A binder for this site on a bacterial cold-shock protein faces a mixed chemical problem. Exposed aromatic rings offer nonpolar surface to cover, but they lie among flexible lysines and loop backbone that need water or polar partners.

Target sequence: MRRRGNLTGTVKWFNNKKGYGFIGREDGPDVFVHYSAILEEGYRSLSEGDFVEFDIVTGPKGPQAANVTKKKD

Starting nanobody: QVKLQQSGGGLVQPGGSLRLSCAASESFSSFIAMGWYRQAPGNQRELVATITFFGYTKYADSVKGRFTISRDNAKNTVYLQMNNLEPGDTAVYYCNLDRPLSGSRVLEYWGQGTQVTVSS

This is the structural model for those sequences.
Amino acid sequence: MRRRGNLTGTVKWFNNKKGYGFIGREDGPDVFVHYSAILEEGYRSLSEGDFVEFDIVTGPKGPQAANVTKKKD
Amino acid sequence: QVKLQQSGGGLVQPGGSLRLSCAASESFSSFIAMGWYRQAPGNQRELVATITFFGYTKYADSVKGRFTISRDNAKNTVYLQMNNLEPGDTAVYYCNLDRPLSGSRVLEYWGQGTQVTVSS
Repeated sequence: MRRRGNLTGTVKWFNNKKGYGFIGREDGPDVFVHYSAILEEGYRSLSEGDFVEFDIVTGPKGPQAANVTKKKD
Repeated sequence: QVKLQQSGGGLVQPGGSLRLSCAASESFSSFIAMGWYRQAPGNQRELVATITFFGYTKYADSVKGRFTISRDNAKNTVYLQMNNLEPGDTAVYYCNLDRPLSGSRVLEYWGQGTQVTVSS
């Protein structure tokens, strides 16, 4: 079964050296993303303007992206 | 104005260990990321390690397994434990903090630099 609640957004910026950045959304605030949340083999990176699917995980320290995949379509 | 006070560098033989410290003048809750960079003569400044507000870490390939970044939020201090040091680790080490700004931008703050020298 597919995961419920996959969101989409566009990467606002991502610093590949530091391994973090932000995903922008039209229907909500920007979301922090760490490279370890990227579901990808090999070098995990994002670029400004990438379309992505992701989940939001909210904990005591606030929301962050999870299960981030680049969307080709 | 955030102030960063670095300490803990020095001269060490190959195989030795050092622990670098960087104390900030305000709470770590103000920053989204903290890190260590280094610069050897004639080279560009390169990332060594980062730790984010959420606790995620990232290391340069050249230091994985030998260096550990950590922090003490009560003391607003970030550390770099450097083990099994090699001559190639010789550099000035800088701590860096990223303050989030509106529009998902960041403002970077840098420490004064601490010399680490690894030689026989």

All structures and binding outcomes here were predicted by computer, and none was measured experimentally. Numbering runs sequentially along each chain, without an antibody scheme. Each trial edited the baseline, the best design so far, and only edits that improved on it were carried forward.

## Trial 1: positions 54 and 106

Changing phenylalanine 54 to glutamine and valine 106 to threonine gave a predicted loss. In CDR2, Phe54 had rested against target Phe32, Lys61 and Gln64, while Val106 in CDR3 met target Trp13. The variant could not be placed reliably, leaving the cause unclear.

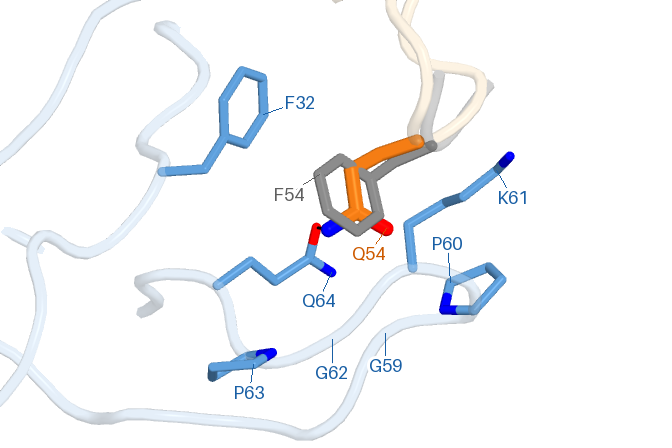
Phenylalanine 54 to glutamine near target Phe32, Lys61 and Gln64, with the old side chain gray, the new orange and the target blue. Only one of the repeated predictions is pictured each time, with dashes for its possible hydrogen bonds; some don't hold up in repeat predictions, and the text doesn't count them.

## Trial 2: positions 53, 54 and 106

With phenylalanine 53 to glutamate, phenylalanine 54 to tyrosine and valine 106 to glutamate, computed binding went down. Phe53 in CDR2 had touched target Lys61 and hydrogen-bonded to it through its own backbone. No dependable pose emerged, though placing a charge against target Trp13 may have been costly.

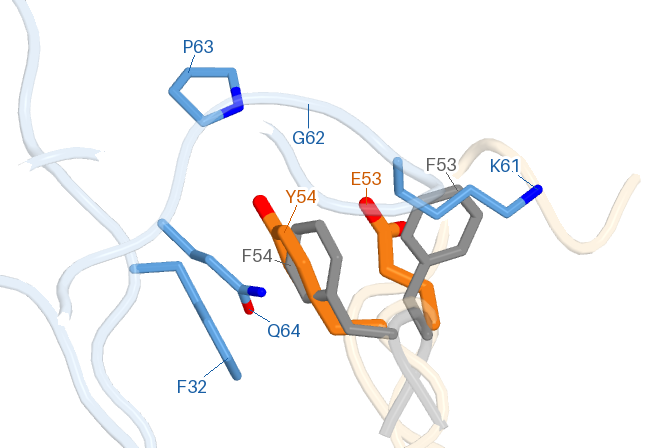
Phenylalanine 53 to glutamate and phenylalanine 54 to tyrosine, near target Phe32 and Lys61.

## Trial 3: positions 98 and 103

Aspartate 98 to glutamate with glycine 103 to alanine, both in CDR3, was computed to be unfavorable. Asp98 had formed a salt bridge with target Lys18 and a hydrogen bond with target Tyr20; Gly103 only grazed target Lys12. A longer acid might fit those partners poorly, but the pose was too uncertain to tell.

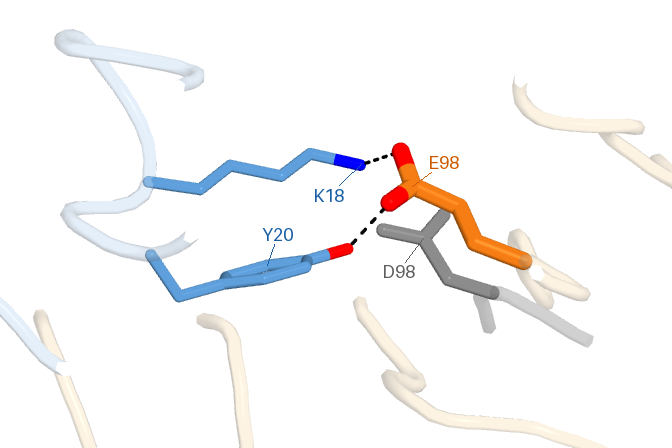
Aspartate 98 to glutamate, beside target Lys18 and Tyr20.

## Trial 4: position 103

Glycine 103 to asparagine left predicted binding about level. The amide only brushed target Lys12 and Asp30, apparently adding little.

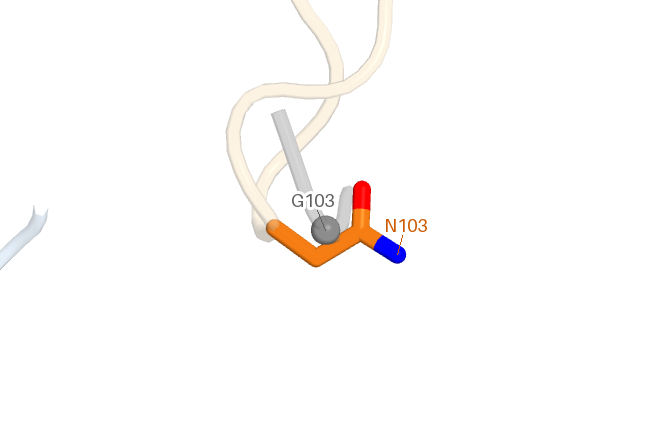
Glycine 103 to asparagine, with no target residue close enough to draw.

## Trial 5: positions 53, 104 and 108

Together, phenylalanine 53 to glutamine, serine 104 to isoleucine and glutamate 108 to aspartate were predicted to diminish binding. In CDR3, Ser104 had touched target Phe22 and hydrogen-bonded to target Asp30 and, through its backbone, Trp13. Glu108 had paired with target Lys18. Removing the hydroxyl or shortening the acid could have hurt, but no trustworthy pose was found.

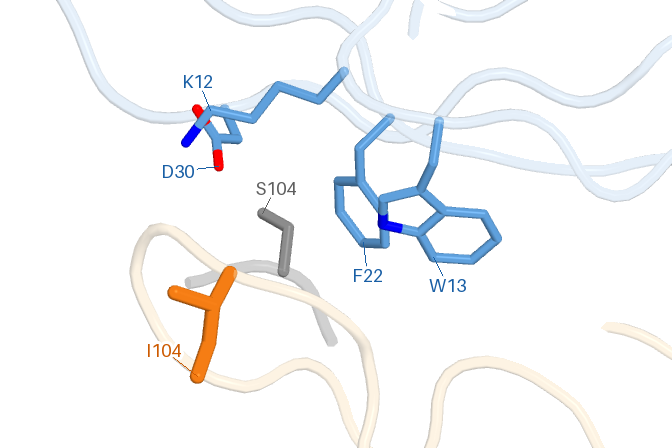
Serine 104 to isoleucine, among target Lys12, Trp13, Phe22 and Asp30.

## Trial 6: positions 52 and 106

Threonine 52 to valine with valine 106 to glutamate made the nanobody less likely to bind, by the model. Thr52 in CDR2 had lain against target Phe32. The new pose was uncertain, but as in trial 2, a carboxylate may have been a poor cover for target Trp13.

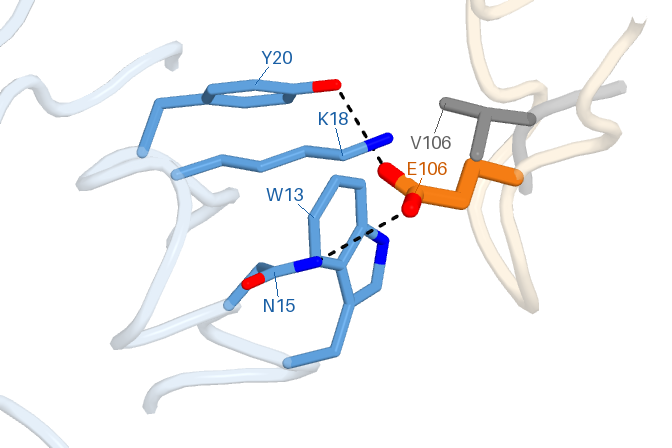
Valine 106 to glutamate, near target Trp13, Lys18 and Tyr20.

## Trial 7: positions 32 and 54

Isoleucine 32 to proline and phenylalanine 54 to serine produced a predicted loss. Ile32 in CDR1 had contacted target Tyr20 and Phe32. Both replacements offer less surface to these aromatics, and proline restricts the backbone, though no reliable pose supported either explanation.

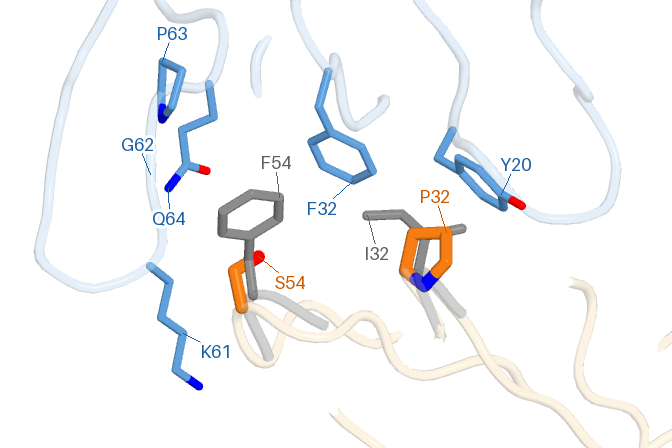
Isoleucine 32 to proline and phenylalanine 54 to serine, laid onto the earlier pose near target Tyr20 and Phe32.

## Trial 8: positions 32 and 33

Computed binding fell steeply after isoleucine 32 to threonine and alanine 33 to asparagine. Both original CDR1 side chains had rested on target Tyr20. Polar groups may have suited that ring poorly, although the variant's placement was unresolved.

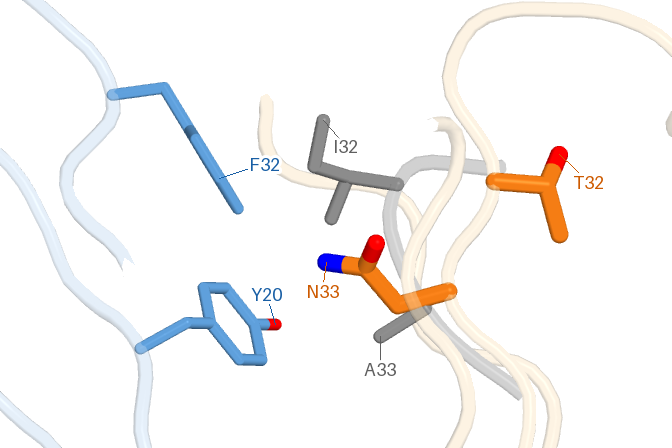
Isoleucine 32 to threonine and alanine 33 to asparagine, laid onto the earlier pose by target Tyr20 and Phe32.

## Trial 9: positions 53, 54 and 104

Phenylalanine 53 to tyrosine, phenylalanine 54 to tyrosine and serine 104 to proline were computed to be unfavorable together. The tyrosines kept the rings that had met target Lys61, whereas proline lacks serine's hydroxyl and backbone NH. Without a credible pose, the effects could not be separated.

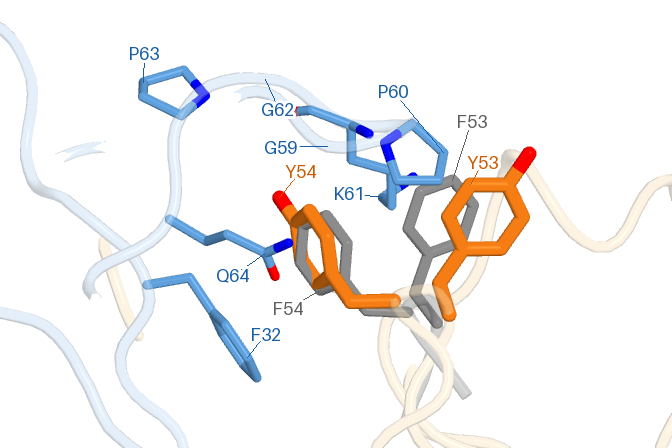
Phenylalanines 53 and 54 to tyrosine, near target Phe32, Lys61 and Gln64.

## Trial 10: position 28

Phenylalanine 28 to leucine gave a predicted gain and entered the baseline. Neither CDR1 residue made lasting contact with the target. Elsewhere, Asp98 settled against target Lys18, while Phe53 lost its hydrogen bond to target Lys61, and Tyr56 and Lys58 lost packing with target Phe32 and Lys17, respectively. These shifts did not explain the gain, which may have come through loop shape.

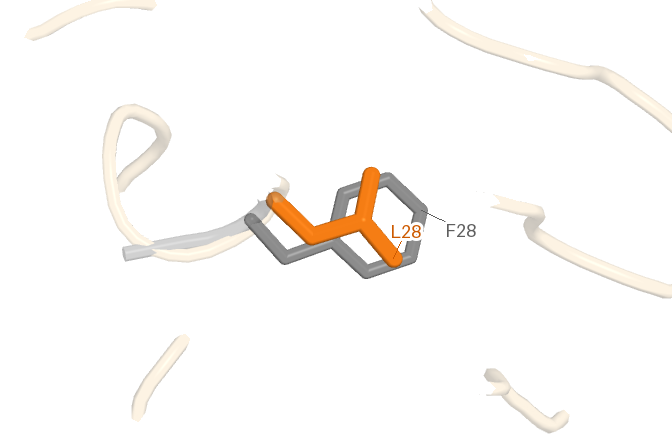
Phenylalanine 28 to leucine, with no target residue within drawing range.

## Trial 11: position 104

Serine 104 to aspartate was predicted to diminish binding. The aspartate leaned on target Trp13 but lost serine's hydrogen bonds and its contact with target Phe22. An acid probably made a poor partner for target Asp30, and new contacts from Ile32 and Tyr56 apparently did not compensate.

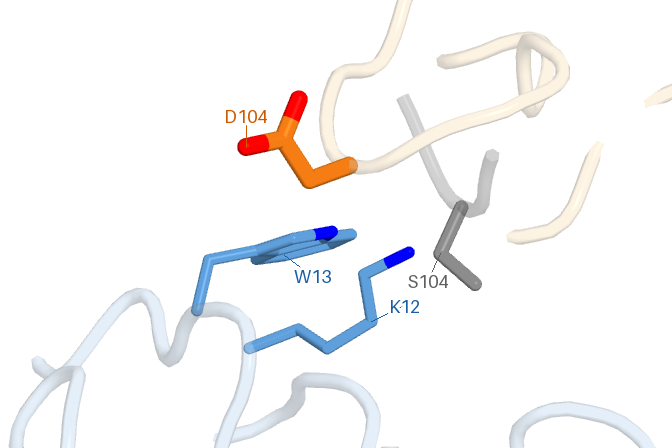
Serine 104 to aspartate near target Lys12 and Trp13, with the old binder laid onto the new pose.

## Trial 12: positions 58 and 103

With lysine 58 to arginine and glycine 103 to leucine, computed binding dropped. Lys58 in CDR2 had hydrogen-bonded to the backbone of target Asn16 and Lys17; arginine kept only the first bond, while still touching target Tyr35. Leu103 lost the backbone hydrogen bond that glycine made to target Lys12 in this baseline. Either loss could have contributed.

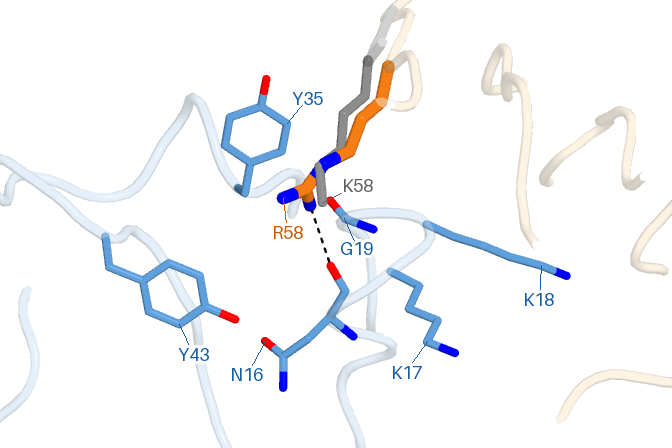
Lysine 58 to arginine, beside target Asn16, Lys17 and Tyr35.

## Trial 13: positions 54 and 56

Phenylalanine 54 to glutamine with tyrosine 56 to asparagine was predicted to boost binding, and both joined the baseline. Gln54 stayed against target Phe32, Lys61 and Gln64, reached Gly59, and hydrogen-bonded to the backbone of Lys61 and Gly62, which a phenyl ring cannot do. Asn56, also in CDR2, kept contact with target His34 but gave up Gln64. The new bonds plausibly helped, yet Gln54 had been part of trial 1's predicted loss, so context seemed to matter.

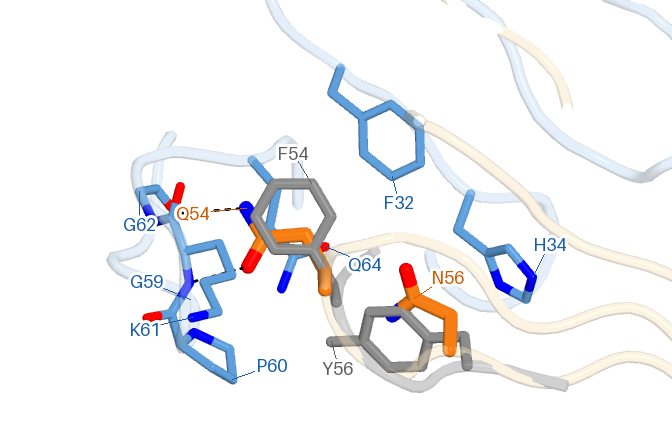
Phenylalanine 54 to glutamine and tyrosine 56 to asparagine, near target Phe32, His34, Lys61 and Gly62.

## Trial 14: positions 33, 50 and 106

Alanine 33 to glycine, threonine 50 to valine and valine 106 to threonine made binding more likely, by the model, and all were carried forward. Val50 in CDR2 lay against target Lys18, which threonine had by then only grazed, perhaps suiting the lysine's hydrocarbon stem. Gly33 largely released target Tyr20 while Thr52 gained contact with it. Thr106 stayed on target Trp13, and Ile32 traded target Phe32 for that ring. No edit could be credited alone.

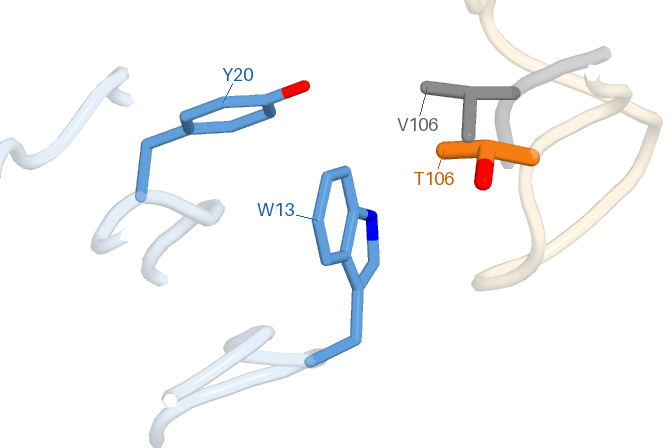
Valine 106 to threonine, beside target Trp13 and Tyr20.

## Trial 15: position 107

Predicted binding was essentially unchanged by leucine 107 to glutamate. Neither CDR3 side chain engaged the target consistently, which probably explains the tolerance.

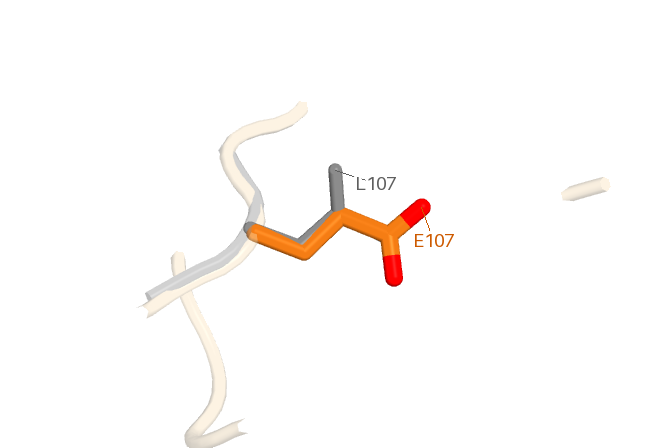
Leucine 107 to glutamate, with no target residue near enough to show.

## Trial 16: positions 50, 56 and 58

Valine 50 to threonine, asparagine 56 to tyrosine and lysine 58 to leucine brought a large predicted loss. The first two restored starting residues near target Lys18 and His34. Leucine cannot donate lysine's hydrogen bonds to the backbone of target Asn16 and Lys17, a possible cause, but the edit was not isolated and the pose was unreliable.

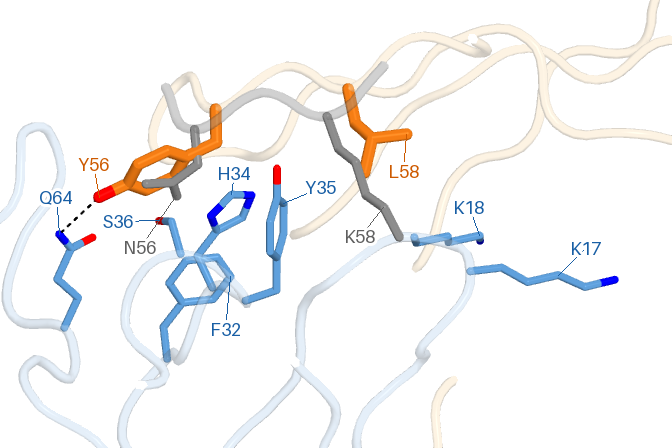
Lysine 58 to leucine and asparagine 56 to tyrosine, near target Lys17, His34 and Tyr35.

## Trial 17: positions 103 and 104

Glycine 103 to asparagine with serine 104 to aspartate left computed binding about the same. Asn103 made no lasting contact. Ser104 had by now rested against target Lys12 and Trp13; aspartate left Trp13 and formed a salt bridge with Lys12, but sat near target Asp30. Attraction and repulsion may have cancelled, with no such salt bridge available to offset the cost in trial 11.

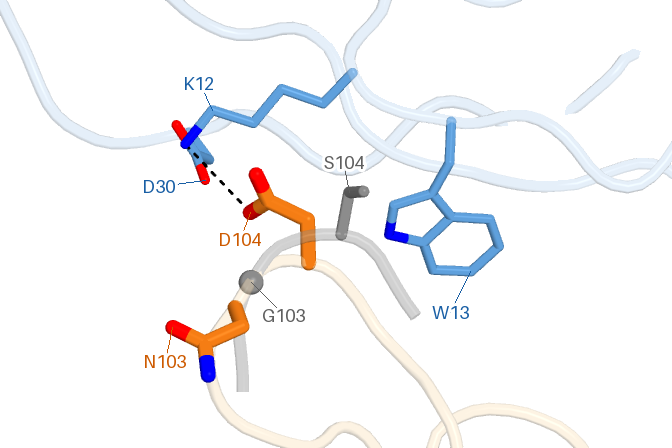
Glycine 103 to asparagine and serine 104 to aspartate, near target Lys12, Trp13 and Asp30.

## What the predictions favor

The best design came from trial 14 and carried Leu28, Gly33, Val50, Gln54, Asn56 and Thr106. It had a confidently modelled interface and was predicted to bind far better than the start.

Final sequence: QVKLQQSGGGLVQPGGSLRLSCAASESLSSFIGMGWYRQAPGNQRELVAVITFQGNTKYADSVKGRFTISRDNAKNTVYLQMNNLEPGDTAVYYCNLDRPLSGSRTLEYWGQGTQVTVSS

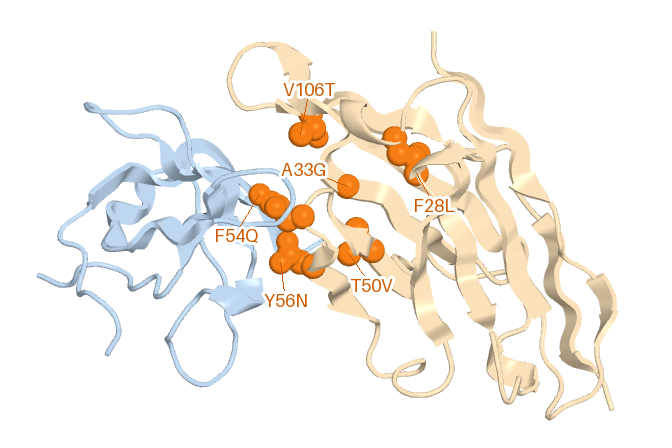
The final complex, with the target pale blue, the binder pale orange and side chains that differ from the start as orange spheres.

The predictions favored uncharged cover for the target's aromatics: binder Ile32 on Trp13 and Tyr20, Thr52 and Phe53 on Phe32, and Ser104 and Thr106 on Trp13. Target Lys18 was surrounded by the binder's acidic Asp98 and Glu108, hydrogen-bonding Asn96, and the packing surfaces of Val50 and framework Tyr37. The target's loop backbone suited donors, namely Lys58 and, when paired with Asn56, Gln54.

Most cautions came from combined edits and remain tentative. The predictions argued against making binder positions 32 and 33 both polar, replacing Lys58, changing the length of the acids at 98 and 108, or placing an acid at 106 or an uncompensated one at 104.